# Fitting a nanobody to a helical face of a TetR-type domain

How can a binder cover oily side chains while satisfying the charged and polar groups between them? Burying hydrocarbon is favorable, but a polar group stripped of water needs a new partner. This mostly helical site poses both problems. It belongs to a Terrabacteria group protein containing a Proteobacteria-type TetR transcriptional regulator C-terminal domain.

All structures and binding changes here come from computed predictions, and none is measured.

Target: MNTAAANETPAEQIKYIALGALEDVRRQPEVFRFYLNLFTQPKLDPVVAKYSKMLMDEQARQFEVQTEMFKKLGVKNPRKRSLYFSSTLQGIMLMFSTYPDNFPLEEVKAQIIEEFCCL

Starting nanobody: QVQLVESGGGLVQAGDSLRLACAASGITGSLLSVGWFRQAPGKEREYIARIIILSGVAYYADSVKGRYTISRDNAKNTAYLQMNSLKPEDTANYYCAASLSPFYGRFPSQYAYWGQGTQVTVSS

Folding the sequences together gives this model.
């Protein structure tokens, strides 16, 4: 499946992933916290376990698509770079969703874009 | 397991309004981000709008901002796309798409589930 609009560069695609996720958490931090609770709760309830597996499968597919963006960007180890990007992005979202008044989101947003997108 | 069914497409005249619906089934207790895309013949799918079902927060592509409104009815597990001031350029097959992640953007690859599409034709 084509992963992006035909006229966007790999750097722009990666940038838009970060901008989109950070705008989502800015507008709706409680949605991110609810999502984390679903991820981290024990898988004793069969309904929760099934949902968690469906979500993990979806995220795995999206991670492979994202890794291709890093491969096209030309980084040395695309899978490791993609993993570091996702880990960093989710860490920022966690911190902001927990401490929105005391977390400098605009500064940190600029830093992740500079680190990963090289525009 | 997740199934999406679009409805509400049809033939209208320029300036008319039309409301599309995307009904979701096969999810128990699950949350969805729902997006709308459209595809004209010979063109790539174009992102239009998305909504986070849990919160009702909506996002729009610049091409439709101010003319389209996305909304939801959680009791019916349905998202709606209200399209106003339709132009012939809006003629396309309209698809709804869904993701279990609330951190979703504008790329088709970010959506795991897709409906079959509903045709909208706007004549001048």
């Amino acid at each position: 499946m084509n992963t992006a609009a035909a006229n966007e560069t790999p750097a722009e695609q990666i940038k838009y992933i970060a901008l989109g996720a950070l705008e989502d958490v800015r507008r709706q931090p409680e949605v991110f916290r609810f999502y984390l609770n679903l991820f981290t709760q024990p898988k004793l309830d069969p309904v929760v376990a099934k949902y968690s597996k469906m979500l993990m499968d979806e995220q795995a597919r999206q991670f492979e698509v994202q890794t291709e963006m890093f491969k096209k960007l030309g980084v040395k180890n695309p899978r490791k770079r993609s993993l570091y990007f996702s880990s960093t992005l989710q860490g920022i979202m966690l911190m902001f969703s927990t401490y929105p008044d005391n977390f400098p989101l605009e500064e940190v947003k600029a830093q992740i874009i500079e680190e990963f997108c090289c525009l | 397991q997740v199934q999406l069914v679009e409805s509400g497409g049809g033939l209208v005249q320029a300036g008319d309004s039309l409301r599309l619906a995307c009904a979701a089934s096969g999810i128990t207790g699950s949350l969805l981000s729902v997006g709308w895309f459209r595809q004209a013949p010979g063109k790539e799918r174009e992102y239009i709008a998305r909504i986070i079902i849990l919160s009702g927060v909506a996002y729009y592509a610049d091409s439709v901002k101010g003319r389209y409104t996305i909304s939801r009815d959680n009791a019916k597990n349905t998202a709606y796309l209200q399209m106003n001031s339709l132009k012939p350029e809006d003629t396309a097959n309209y698809y709804c798409a869904a993701s279990l992640s609330p951190f979703y953007g504008r790329f088709p690859s970010q959506y795991a589930y897709w409906g079959q599409g509903t045709q909208v034709t706007v004549s001048s």

Numbering runs sequentially along each chain, without an antibody scheme. Each step edits the reference, meaning the best binder so far.

## I52T

The binder's Ile52, in CDR2, rests against target Val31. Does I52T improve binding? Yes, the prediction improves, and this becomes the reference. Thr52 touches target Gln28 and hydrogen-bonds to it, so a small polar side chain probably suits this spot.

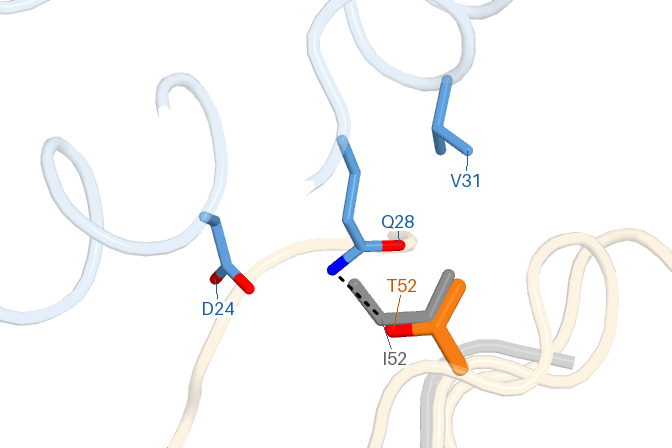
I52T with target Asp24, Gln28 and Val31; the old side chain is gray, the new one orange and target residues blue. Throughout, dashed lines are the polar contacts of just the one model drawn; the text follows the consensus of the predictions, so the two can differ.

## L31E and S99K

In CDR1, Leu31 meets target Phe34, Leu38 and Tyr51; in CDR3, Ser99 hydrogen-bonds to target Glu58. Could L31E with S99K tighten the hold? No, the predicted hold is far looser. Glu31 keeps only Phe34, and Lys99 merely grazes target Gln62. Charge in an oily patch, the lost hydrogen bond, or both may be responsible.

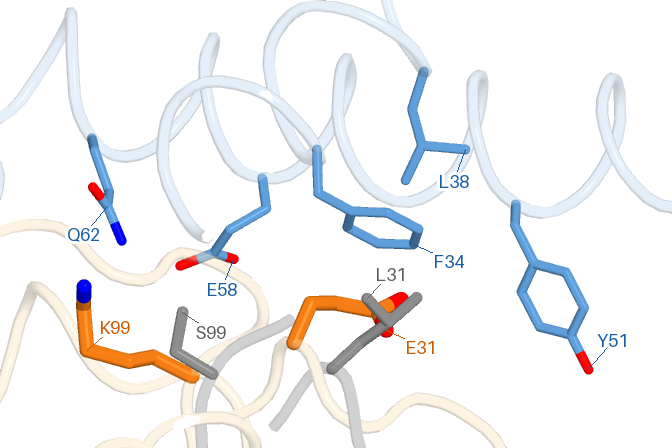
L31E and S99K with target Phe34, Leu38, Tyr51, Glu58 and Gln62.

## A58T

Ala58 in CDR2 makes a backbone hydrogen bond with target Arg27. Is there any benefit from A58T? None: it is a large predicted liability. No reliable binding arrangement emerges, perhaps because a branched side chain disturbs that backbone contact.

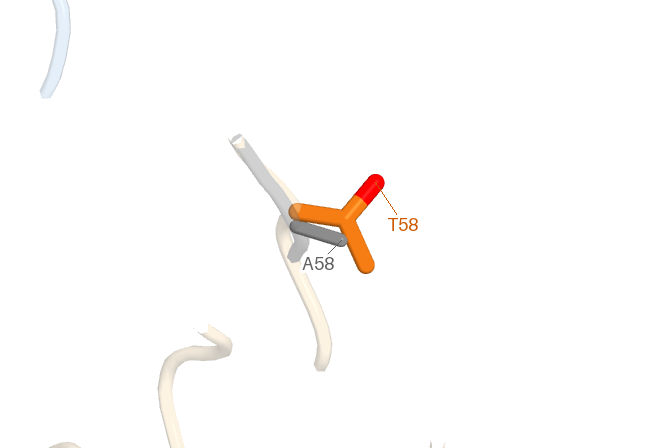
A58T, overlaid on the reference pose.

## L100F

Leu100 in CDR3 touches target Met54 and makes a backbone hydrogen bond with target Glu58. What happens if we go with L100F? Predicted binding gets much weaker. The binder's placement becomes uncertain; a rigid ring may not fit where leucine does.

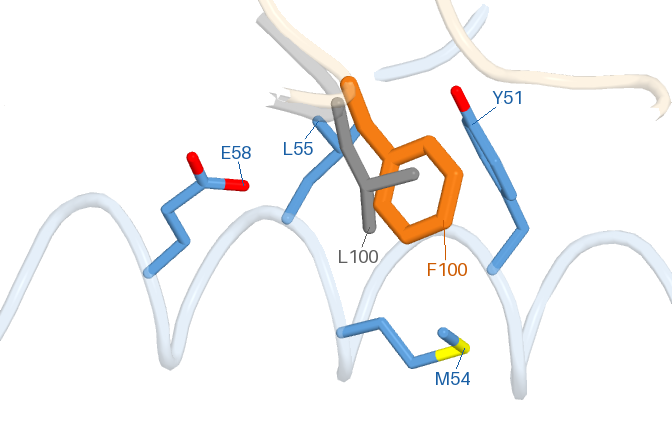
L100F, overlaid on the reference pose, with target Tyr51, Met54, Leu55 and Glu58.

## L31W and Y59H

The binder's Leu31 occupies its oily patch, while Tyr59 in CDR2 lies along target Glu23, Asp24 and Arg27, hydrogen-bonding to Asp24 and Gln28. Do L31W and Y59H make the binder less sticky? Yes, far less, as modelled. Neither new residue keeps a steady contact, and the binder shifts. Tryptophan's bulk or histidine's shorter reach could explain it.

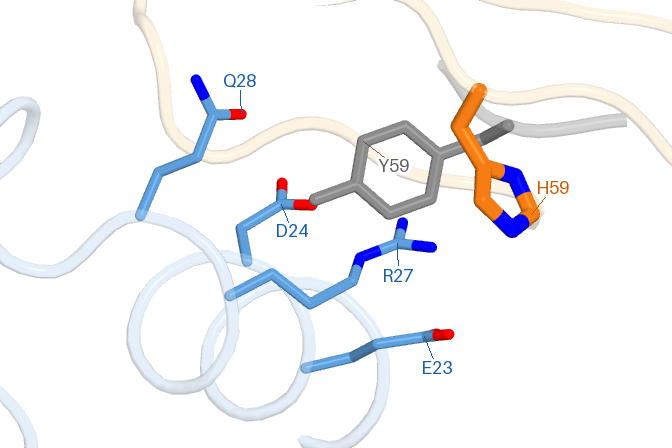
Y59H with target Glu23, Asp24, Arg27 and Gln28.

## S55A and A58V

In CDR2, Ser55 hydrogen-bonds to target Gln28, and Ala58 has its backbone bond with target Arg27. Is binding up, down or flat after S55A and A58V? Far down, in the prediction. There is no dependable pose. Losing the hydroxyl may matter, though valine also repeats the branching of threonine at 58.

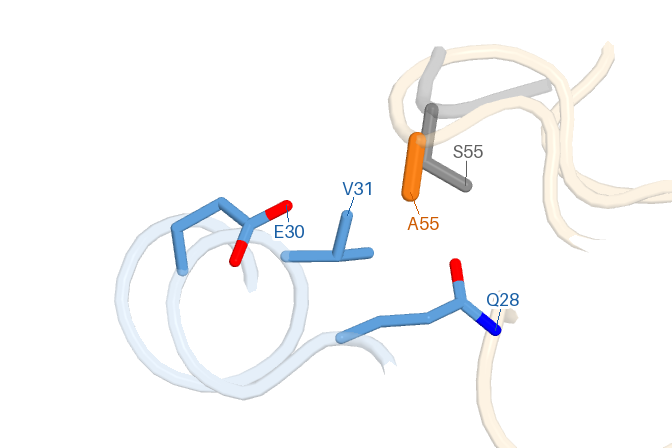
S55A, overlaid on the reference pose, with target Gln28, Glu30 and Val31.

## I27M and P102L

Ile27 in CDR1 touches target Tyr51, and Pro102 in CDR3 nestles against target Val31 and Tyr35. Are I27M and P102L an improvement? No, a large predicted regression. The binder moves: Met27 meets target Met54, Leu102 keeps only Tyr35, and binder Ser99 loses its hydrogen bond. Proline may help shape the loop, but its effect is not isolated here.

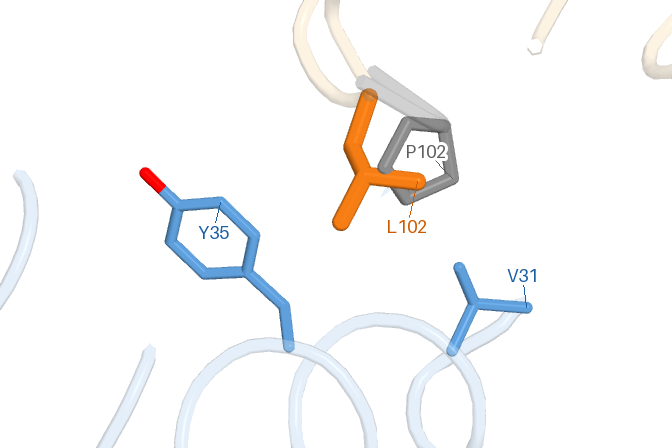
P102L with target Val31 and Tyr35.

## R50H

Arg50 in CDR2 forms a salt bridge with target Asp24. Could R50H give a tighter hold? No, the computed hold is looser. Histidine, shorter and mostly neutral, finds no steady partner. New contacts elsewhere, with target Tyr35 and Ala21, apparently cannot replace the charge pair.

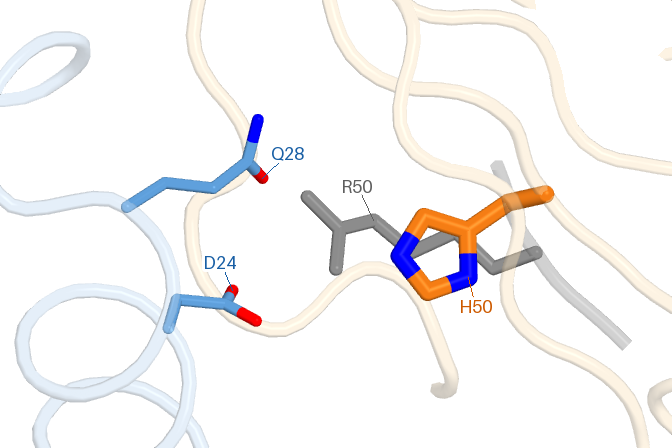
R50H with target Asp24 and Gln28.

## L100I and P102K

Back in CDR3, Leu100 contacts target Met54 and Glu58, and Pro102 contacts target Val31 and Tyr35. Any benefit from L100I with P102K? None; the pair is a severe predicted liability. Without a trustworthy pose, we can only suspect branching near the backbone or a buried charge.

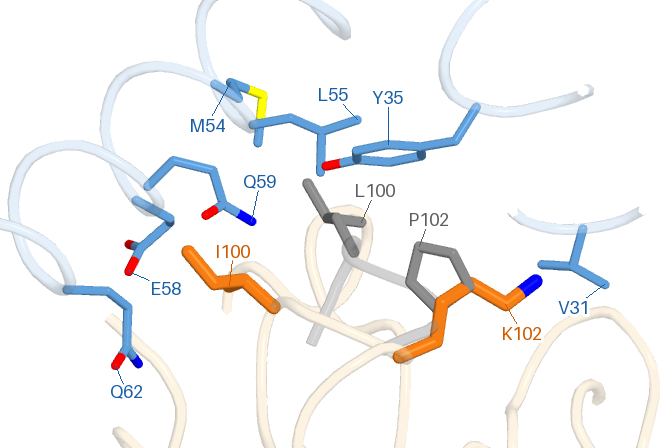
L100I and P102K with target Val31, Tyr35, Met54, Leu55, Glu58, Gln59 and Gln62.

## P102K

What happens with P102K alone, replacing just the proline beside target Val31 and Tyr35? Binding is expected to become much weaker. Again the binder cannot be placed reliably, so this edit is damaging by itself. Both lysine and leucine remove a compact, rigid ring, which may be their shared problem.

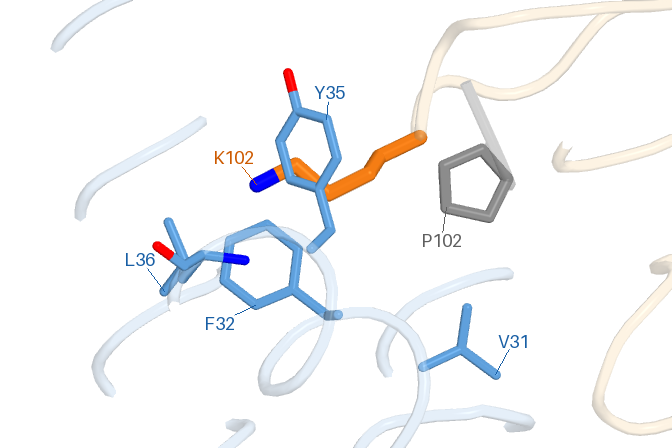
P102K, overlaid on the reference pose, with target Val31, Phe32, Tyr35 and Leu36.

## S55M and Y104N

The binder's Ser55 hydrogen-bonds to target Gln28, and Tyr104 in CDR3 has a backbone hydrogen bond with target Asp24. Is the binder less sticky with S55M and Y104N? Yes, it is predicted to be far less sticky. No convincing pose emerges. Methionine, like alanine, lacks serine's hydroxyl, but Asn104 could also contribute.

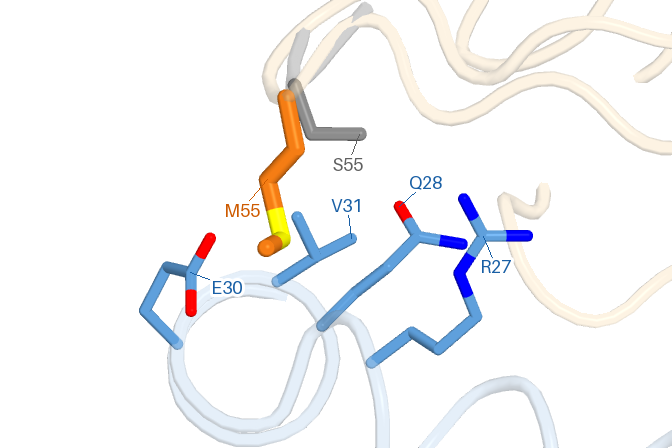
S55M, overlaid on the reference pose, with target Arg27, Gln28, Glu30 and Val31.

## Y104S and S109G

In CDR3, Tyr104 has that bond with target Asp24, while Ser109 touches target Val65 and makes a backbone hydrogen bond with target Arg61. Up, down or flat after Y104S and S109G? Predicted binding goes up, and both edits enter the reference. Yet Ser104 only brushes Asp24, Gly109 only brushes target Gln62, and CDR1 loses contacts with target Tyr51 and Phe34. The contacts do not explain this gain.

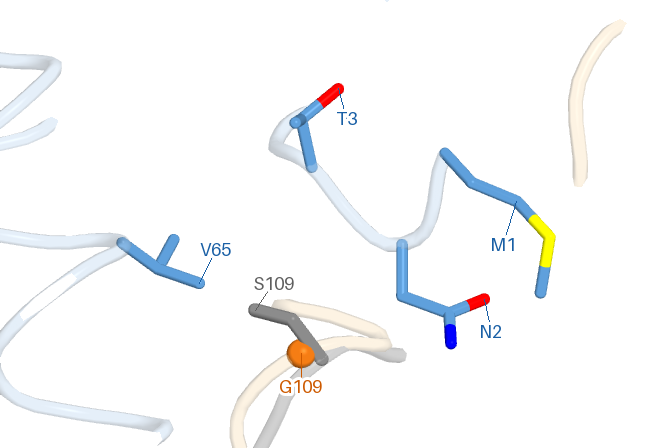
S109G with target Met1, Asn2, Thr3 and Val65.

## G29S and G109S

Gly29 in CDR1 has no steady partner, and Gly109 in CDR3 scarcely reaches target Gln62. Do G29S and the reversal G109S improve binding? Yes, the computed result is better, and both are carried forward. Ser29 grazes target Tyr51, and Ser109 again meets target Val65. That contact may help, as may stiffer loops with fewer glycines; neither edit can be credited alone.

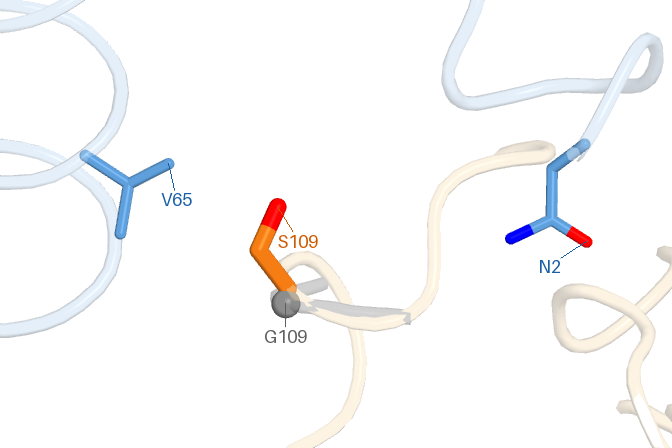
G109S with target Asn2 and Val65.

## Y59E and S99N

The binder's Tyr59 contacts target Asp24, Arg27 and Gln28, and its Ser99 hydrogen-bonds to target Glu58. Could Y59E and S99N strengthen the hold? No, the modelled hold is far looser. In a shifted pose, Glu59 forms a salt bridge with Arg27 and Asn99 hydrogen-bonds to target Gln62. Binder Phe103 trades target Gln28 and Val31 for Tyr35, and binder Leu100 leaves target Leu55. The new pairings seem not to repay the disrupted fit.

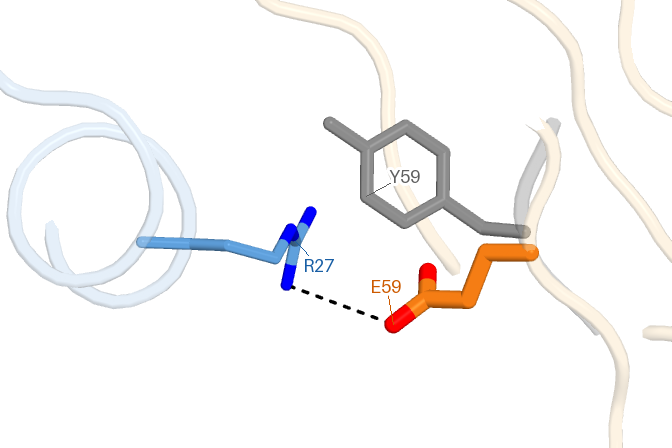
Y59E with target Arg27, the old binder overlaid on the new pose.

## Y113H

Tyr113 in CDR3 lightly touches target Met54 and Glu58. Any benefit from Y113H? The prediction shows no real benefit or harm, so the reference stays. His113 has no steady contact, suggesting that this position contributes little.

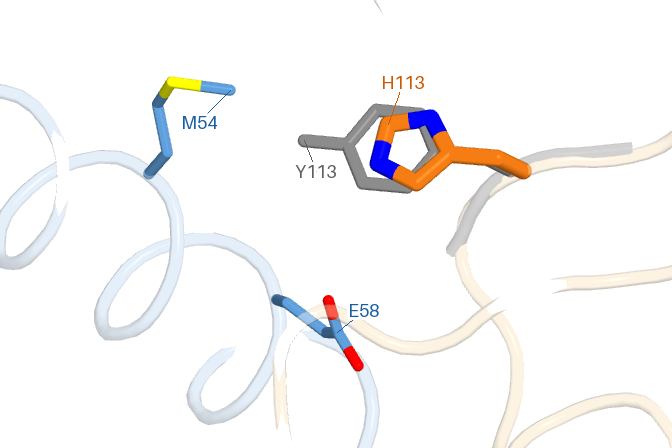
Y113H with target Met54 and Glu58.

## What this target wants

The best design carries G29S, I52T and Y104S. It is predicted to bind far better than the start, with a confidently modelled interface.

Final nanobody: QVQLVESGGGLVQAGDSLRLACAASGITSSLLSVGWFRQAPGKEREYIARITILSGVAYYADSVKGRYTISRDNAKNTAYLQMNSLKPEDTANYYCAASLSPFSGRFPSQYAYWGQGTQVTVSS

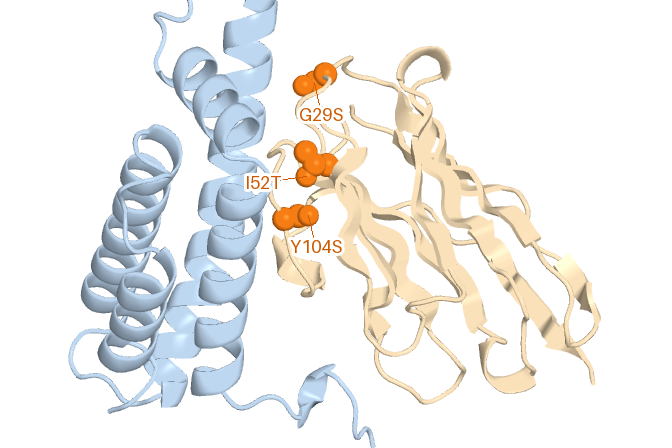
The final complex, with the target pale blue, the binder pale orange and side chains that differ from the start as orange spheres.

In CDR2, the predictions favor a polar network: Arg50 pairing with target Asp24, small hydroxyl side chains at 52 and 55 for target Gln28, and Tyr59 reaching both. Alanine suits position 58, beside target Arg27.

For the oily surface, they favor binder Leu31 against target Phe34, Leu100 against Tyr51, Met54 and Leu55, and Pro102 against Val31 and Tyr35. Serines at binder positions 99 and 109 meet target Glu58 and Val65, respectively. The binder's aromatic Phe103 and Phe107, and its Arg106 salt bridge to target Glu8, also line the interface but remain untested.

Single edits argue against histidine at 50, threonine at 58, phenylalanine at 100 and lysine at 102. Cautions about replacing binder residues 31, 55, 59 and 99 rest only on paired edits. Overall, the predictions favor small, neutral, polar adjustments around preserved hydrophobic contacts.